Side-chain swaps in a minibinder against an Accumulibacter phosphatase domain

The target was a protein phosphatase 2C domain-containing protein from Candidatus Accumulibacter, possibly one domain of it: MGVDSYFAIGSAHALAAEPCQDYATHESSTSGCYGVVADGCSNSAGRPDIGARLVAMAMLRAMQQVAVEEVESQLLASLRATLSQGYASHADLLTTVGGFVERNGEVDAWLWGDGVLYAEYPDGSKVLKVVQWDGNIPLYPVYLLEGHPGLTGMIESHDGETQALSGGLHWKAAKPRKFLIATDGMLQLDHTGVVDAVSQLTAYKTLAGSFLKRRALRALKGMPPADDIAVAAYHETDR

The starting design was a 71-residue minibinder: SDEETEEIRDLALEAFRDMLQDMIENDETEPVESAISFLRSMLRNGMPSFSSEFQDELEEIIEDSEDALDD

Predicted structure:
Amino acid sequence: MGVDSYFAIGSAHALAAEPCQDYATHESSTSGCYGVVADGCSNSAGRPDIGARLVAMAMLRAMQQVAVEEVESQLLASLRATLSQGYASHADLLTTVGGFVERNGEVDAWLWGDGVLYAEYPDGSKVLKVVQWDGNIPLYPVYLLEGHPGLTGMIESHDGETQALSGGLHWKAAKPRKFLIATDGMLQLDHTGVVDAVSQLTAYKTLAGSFLKRRALRALKGMPPADDIAVAAYHETDR
Amino acid sequence: SDEETEEIRDLALEAFRDMLQDMIENDETEPVESAISFLRSMLRNGMPSFSSEFQDELEEIIEDSEDALDD
């Protein structure tokens, strides 16, 4: 099964001797292909680098353990337990998270906060969703522990259409040939259009090994990105 | 429940271990030192509320990371 992930520290954090605050990981098993991405808040008073990992791993476990309709509920339960047991503070958990599972010919994908979702089908049809939140106050999943915070976001499609968003995004579709989820750091690759950037990033020559990492390094021209980046992807494999 | 409590403890330990290992593999010495300091502070401030199993495992993660920095 073709699944991979990649994350990298941006030069701003590297020069300041600060950790990467984005994170990505993936897992493949007989039950499905899984990917997660997270982006920790740089203005947090806590440790968003730790929080990005905690929340991403909690999301990964939720997607593996419960039905897709229960994933948000399970994620929030895990975050509440992390806080109550003292493994992280609220400030540590100020992070976006996105995830996907490919299973049984379908993809389910989620985004809380900013992020990018891309799907490409064999007939050449494409889905692009760029999620951003008003006032640069992303809907971090930890905010949902205190009830709905009243934040408003927007989904922008490849044709420039916009759609309002008031909660986490949950997208369910037939399995695409290519799927990618990313933190907003991926948008720094957008020189001629987001669709073009994602198309280049997913133009794999081979699916052997770290196929997404190789494309990301090529797109970055072998240089660290300016900002942290995290991406995870699925690609249909031949028989 | 006791199963949920154990699962969250294991998730936290896995996240801390993965973070330190990744920074060490990327030669991010100052971030590793900062993370170790944070985790040692958590141990001191967590006092009796953390189980001895959690404290022992986290101390081992920290010590392994300190050893790796000296190499």

The site was mostly helical. Binder helix 1 ran along target I50, R53, L54, M57, A58 and R61, and also reached S78, A81, T82 and Q85. Binder helix 2 met target loop residues A17, P19 and R47, while binder F50 and F54 lay against target Y87. Nothing was measured experimentally; all structures and binding effects were computational predictions. A script chose the swaps, and each variant was built on and compared with the template, meaning the leading design at that point.

1. L11Q, written here as L11->Q, together with F50->S was predicted to destabilize the complex greatly. Binder L11 had nestled among target L54, M57, A58 and R61, whereas glutamine reached only R61. Serine gave up the loop phenylalanine's contacts with target G86 and Y87, and binder D18 lost its polar bonds to target Y23 and R53. Both swaps removed nonpolar surface, so either could have been responsible. The starting design remained the template.

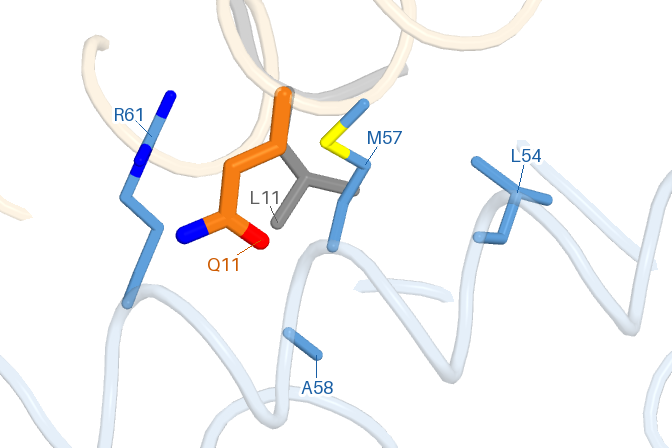
L11->Q beside target L54, M57, A58 and R61, with the old side chain gray, the new one orange and target residues blue. In every panel, a dashed line is a polar contact in that particular model; the description keeps to bonds found in a majority of the models.

2. R9->N + L11->Q scored far below the template. Asparagine kept contact with target Y87 and added a hydrogen bond to it, but glutamine again missed target L54 and A58. Binder I8 also slipped off target T82 and Q85. The recurring loss suggested that a polar amide suited the hydrophobic patch around binder position 11 poorly, although this swap was never tested alone.

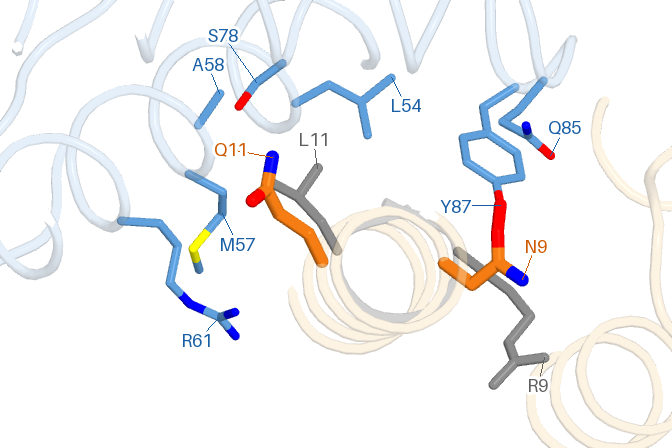
L11->Q and R9->N with target L54, M57, A58, R61 and Y87.

3. I8->K + R9->I + L11->V + S34->R gave a much poorer predicted binder, which could not be placed reliably on the target. Lysine put a charge where binder I8 had covered target S78, A81, T82, Q85 and Y87, and valine shortened the side chain facing target L54 and M57. Arginine replaced a serine that had hydrogen-bonded to target R47, possibly adding repulsion.

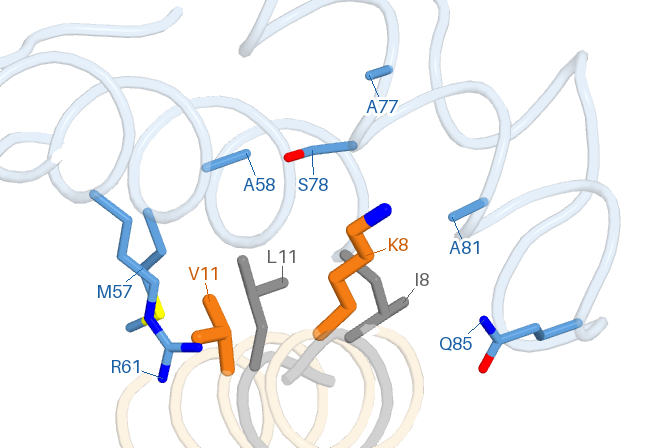
I8->K and L11->V, overlaid on the template's pose, near target M57, A58, R61, S78 and A81.

4. T5->Q + E14->V + F16->E + M19->Y was predicted to be very harmful, and the binder shifted on the site. Glutamine still met target Q85, but valine lost the salt bridge to target R61 and only grazed M57. Binder positions 16 and 19 both left target I50: glutamate paired with R53, and tyrosine lay against F7 and R53. The new salt bridge apparently did not make up for these losses.

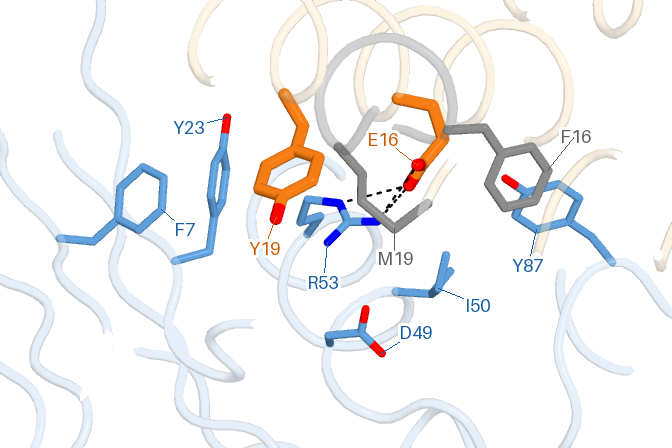
M19->Y and F16->E among target F7, Y23, D49, I50 and R53.

5. With R9->Y + D18->Q + M19->Y + A35->W, the design scored far below the template and had no dependable binding position. Glutamine removed the charge that had paired with target R53. Large rings replaced binder R9 beside target Y87, binder M19 beside target I50 and R53, and binder A35, which had only brushed target R47. Crowding was plausible but could not be confirmed.

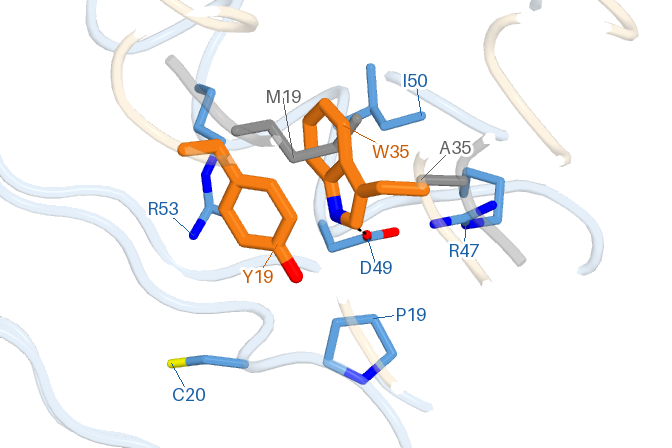
M19->Y and A35->W near target P19, R47, D49, I50 and R53.

6. I8->K + E14->D + P31->F + F50->L was predicted to destabilize the complex severely, leaving its arrangement uncertain. Lysine again replaced a well-surrounded isoleucine, and aspartate shortened the acid that had reached target R61. Phenylalanine added bulk beside target A17 and P19, while leucine removed a ring next to target Y87. The effects could not be separated.

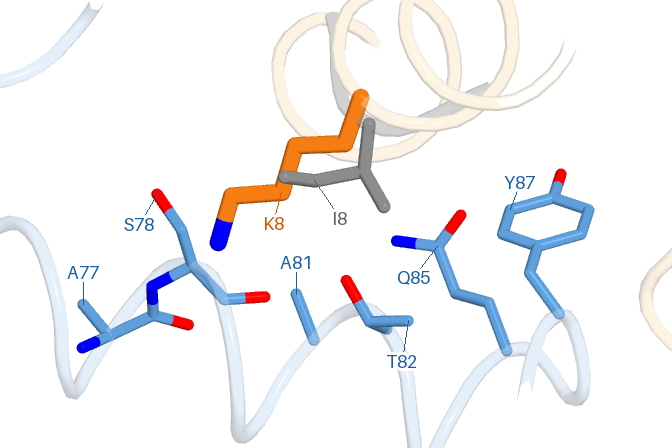
I8->K, superimposed on the template's pose, with target S78, A81, T82, Q85 and Y87.

7. E4->S + I8->P yielded a poorer predicted binder, though the drop was smaller than in the preceding variants. Binder position 4 was marginal with either residue, skimming target Q85 before and Q65 afterward. Proline retained target A81, Q85 and Y87 but lost S78 and T82. Reduced coverage at binder position 8, perhaps with some strain on the helix, was the likelier cause.

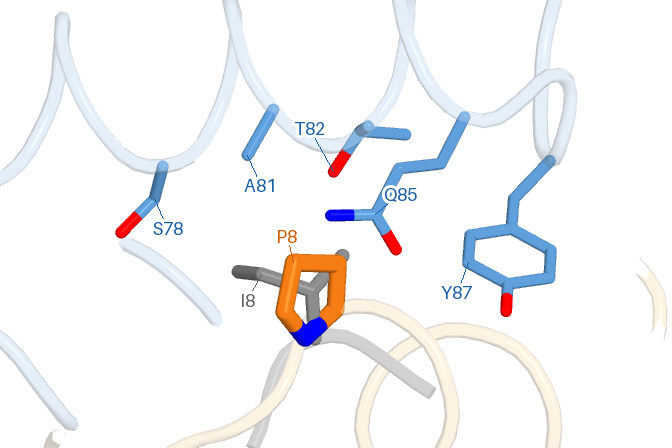
I8->P against target S78, A81, T82, Q85 and Y87.

8. L11->W + D18->M + D22->M + F38->E scored well below the template, by a large margin. Tryptophan touched target M57, A58 and R61 but missed L54, suggesting that extra bulk did not reproduce leucine's fit. The methionines gave up salt bridges to target R53, with binder M22 reaching target F7 and C20 instead. Glutamate paired with target R47 but left I50. Binder I8 also lost target S78 and Q85, and new polar bonds near the start of helix 1 did not compensate.

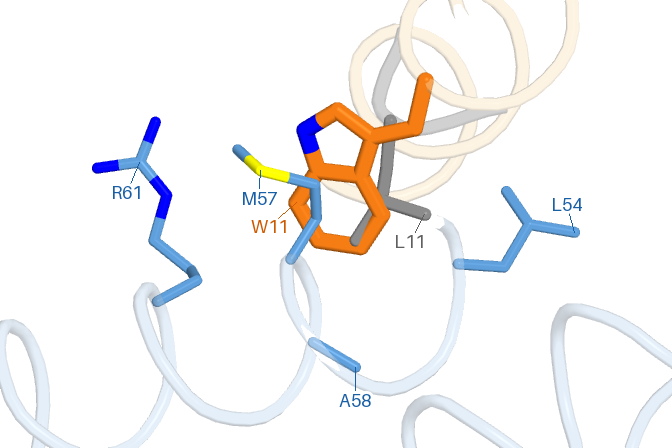
L11->W facing target L54, M57, A58 and R61.

9. L11->M + A15->P was predicted to be strongly harmful, and no trustworthy complex emerged. Methionine was a fairly conservative replacement for the leucine beside target L54 and M57. Proline, which cannot donate a backbone hydrogen bond, entered the middle of helix 1 where alanine had sat against target R53 and L54. A distorted helix was a reasonable, unproven explanation.

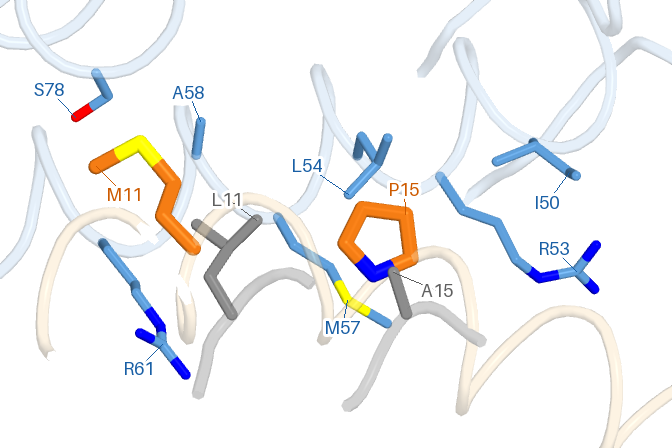
L11->M and A15->P, laid over the template's pose, with target R53, L54, M57, A58 and R61.

10. D10->L + D18->G produced a far poorer predicted binder whose placement was unresolved. Binder D10 had made only glancing contact with target R61. Binder D18 had hydrogen-bonded to target Y23, paired with R53 and rested against M57. Glycine removed that side chain entirely and tends to loosen helices, making it the more probable cause.

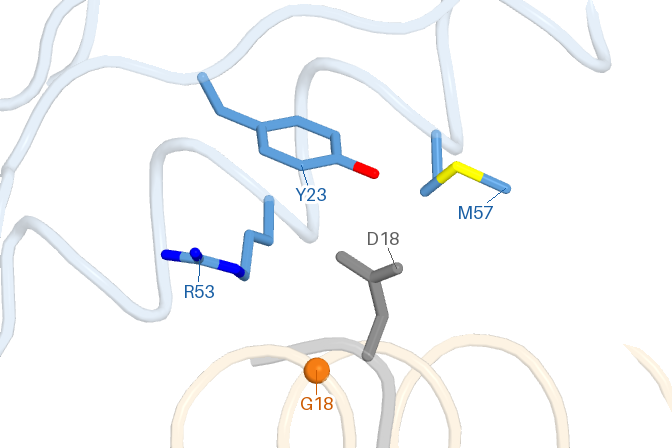
D18->G opposite target Y23, R53 and M57.

11. I8->L + A15->E + E30->H + S34->N was predicted to destabilize the complex markedly, and the binder moved. Leucine held only target A81 and Q85, while glutamate abandoned target R53 and L54 to pair with R61. Histidine hydrogen-bonded to the backbone of target A17, and asparagine bonded to target D49 in place of R47. Binder L11 lost target L54. A long, charged residue at binder position 15 may have displaced the helix.

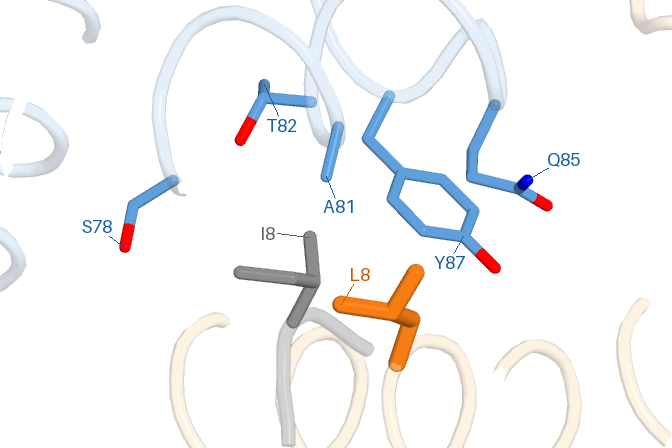
I8->L next to target S78, A81, T82, Q85 and Y87.

12. The pair D18->W + M19->D scored far below the template, with no credible docked structure. Tryptophan replaced a compact acid with a large ring beside target Y23, R53 and M57. Aspartate put a negative charge where methionine had covered target I50, close to the acidic target D49. Either crowding or the misplaced charge could have contributed.

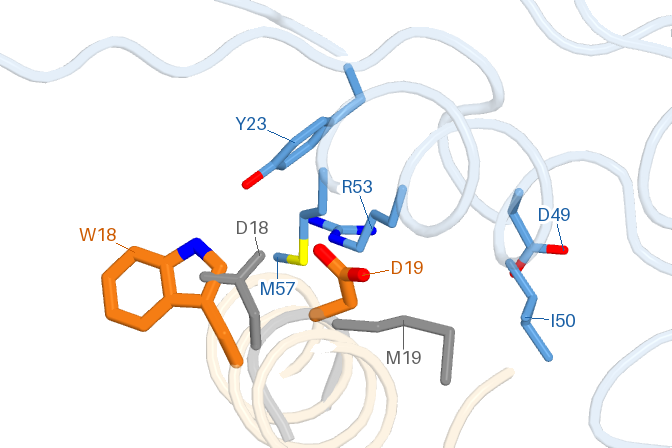
M19->D and D18->W, overlaid on the template's pose, with target Y23, D49, I50, R53 and M57.

13. R9->S + A12->F + F16->H + S34->P made a much poorer predicted binder. Serine and phenylalanine both stayed against target Y87, and histidine kept target I50 while hydrogen-bonding to R47. Proline lost the bonds that binder S34 had made to target R47 and may have disturbed helix 2, since binder P31 left target A17 and binder F38 left target I50. The contacts only partly explained so large a drop.

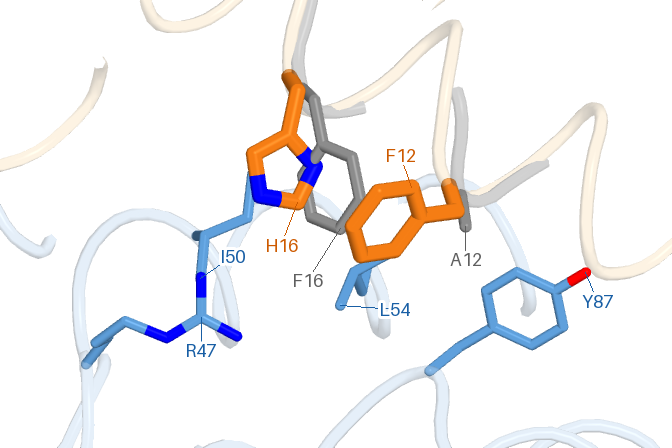
F16->H and A12->F with target R47, I50, L54 and Y87.

14. R9->M + A12->L + P31->F + F54->M was predicted to be highly harmful, and the binding mode could not be established. The swaps at binder positions 9, 12 and 54 all reshaped the surface around target Y87, enlarging an alanine and removing an aromatic ring. Phenylalanine again added bulk beside target A17 and P19. No single swap could be blamed.

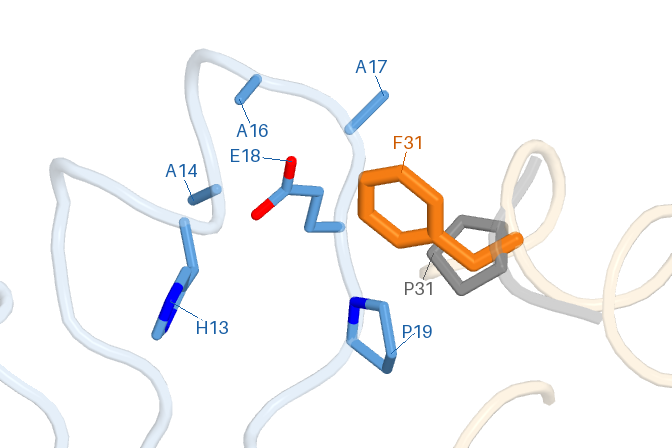
P31->F, superimposed on the template's pose, beside target A16, A17, E18 and P19.

15. F38->H + F50->W was predicted to stabilize the complex. Histidine preserved the contacts with target R47 and I50. Tryptophan stayed against target Y87 and, although G86 was no longer a contact, gained a hydrogen bond to the backbone of target Q85. Its ring NH offers a donor that phenylalanine lacks, a plausible source of the gain, but neither swap was tested alone. Binder M19 also reached target D49. Both swaps were carried into the new template.

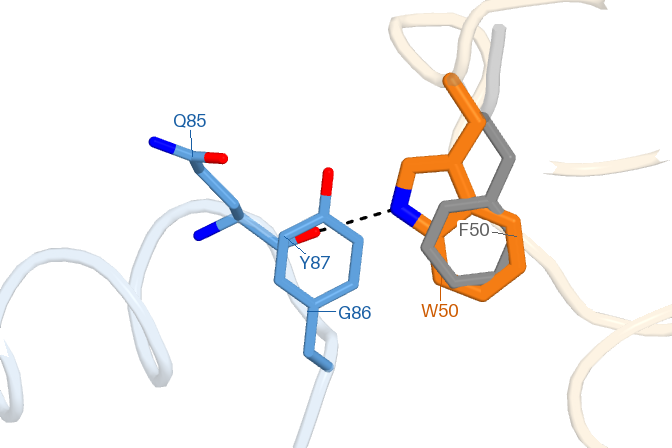
F50->W alongside target Q85, G86 and Y87.

16. F16->W + D18->I + M19->L + E28->L was predicted to be harmless, scoring about level with the template. Tryptophan kept target I50 and added R47, binder L19 retained target D49, I50 and R53, and binder L28 remained peripheral. Isoleucine lost the polar bonds to target Y23 and R53 but still lay against both and against M57, suggesting that nonpolar contact could stand in for them here. Binder S34 lost its backbone bond to target R47. The swaps were not retained.

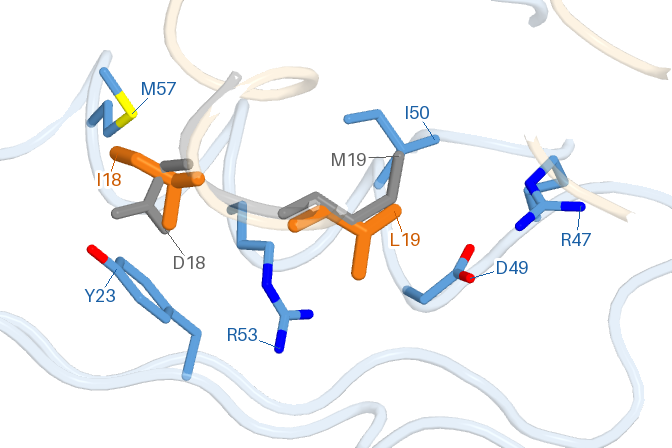
M19->L and D18->I among target Y23, D49, I50, R53 and M57.

17. T5->Q + D22->F + M23->Q + P31->V scored above the template. Binder Q5 made firmer contact with target Q85, and phenylalanine traded a salt bridge with target R53 for ring-to-ring contact with target F7. Binder Q23 hydrogen-bonded to target D49, whereas methionine had only skimmed target P19. Valine preserved proline's contacts with target A17, E18 and P19, though binder E30 left target A17. The added contacts plausibly explained the gain, which belonged to the group as a whole. These swaps were all kept.

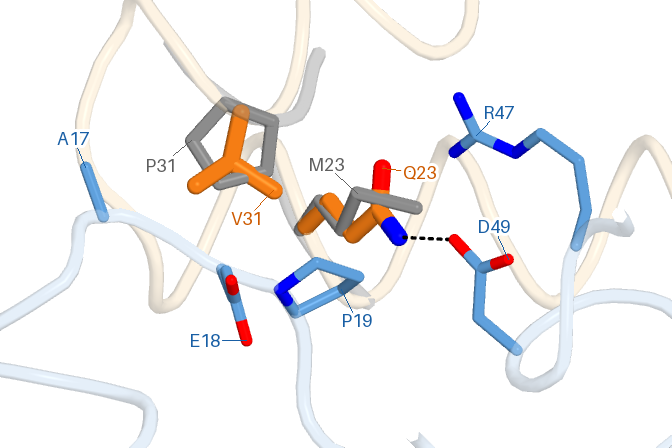
P31->V and M23->Q with target A17, E18, P19, R47 and D49.

Variant 17 was the best design overall and a better predicted binder than the start, with a confidently modelled interface. It carried T5->Q + D22->F + M23->Q + P31->V + F38->H + F50->W.

Final sequence: SDEEQEEIRDLALEAFRDMLQFQIENDETEVVESAISHLRSMLRNGMPSWSSEFQDELEEIIEDSEDALDD

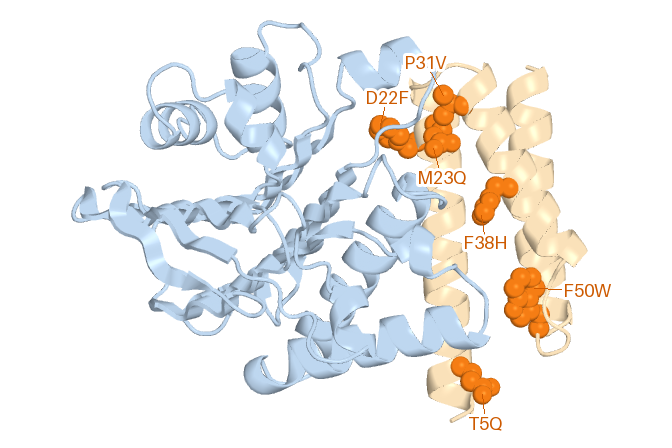
The whole final complex, with the target pale blue, the binder pale orange and side chains that differ from the start as orange spheres.

Because swaps always came in groups, the preferences at single positions remained inferences. The predictions favored an intact helix 1 with a closely fitted nonpolar face: binder I8 against target S78, A81, T82 and Y87, and binder L11 against target L54, M57, A58 and R61. They also favored small alanines at binder positions 12 and 15, and an aromatic residue at 16 with methionine or leucine at 19 to cover target I50. Binder E14 paired with target R61 and binder S34 bonded to target R47 in every template, while position 18 accepted aspartate or, in one combination, isoleucine.

Around this core, the predictions favored rings at binder positions 22, 38 and 50, facing target F7, R47 and I50, and Q85 and Y87, respectively. Binder R9 and F54 stayed against target Y87. Glutamines at binder positions 5 and 23 suited target Q85 and D49, as did a compact residue at 31 the target loop from A17 to P19. The predictions disfavored combinations that put charge or polar groups on the nonpolar face, introduced proline or glycine into the contacting helices, enlarged the alanines, or gained salt bridges at the expense of covering target I50 and L54.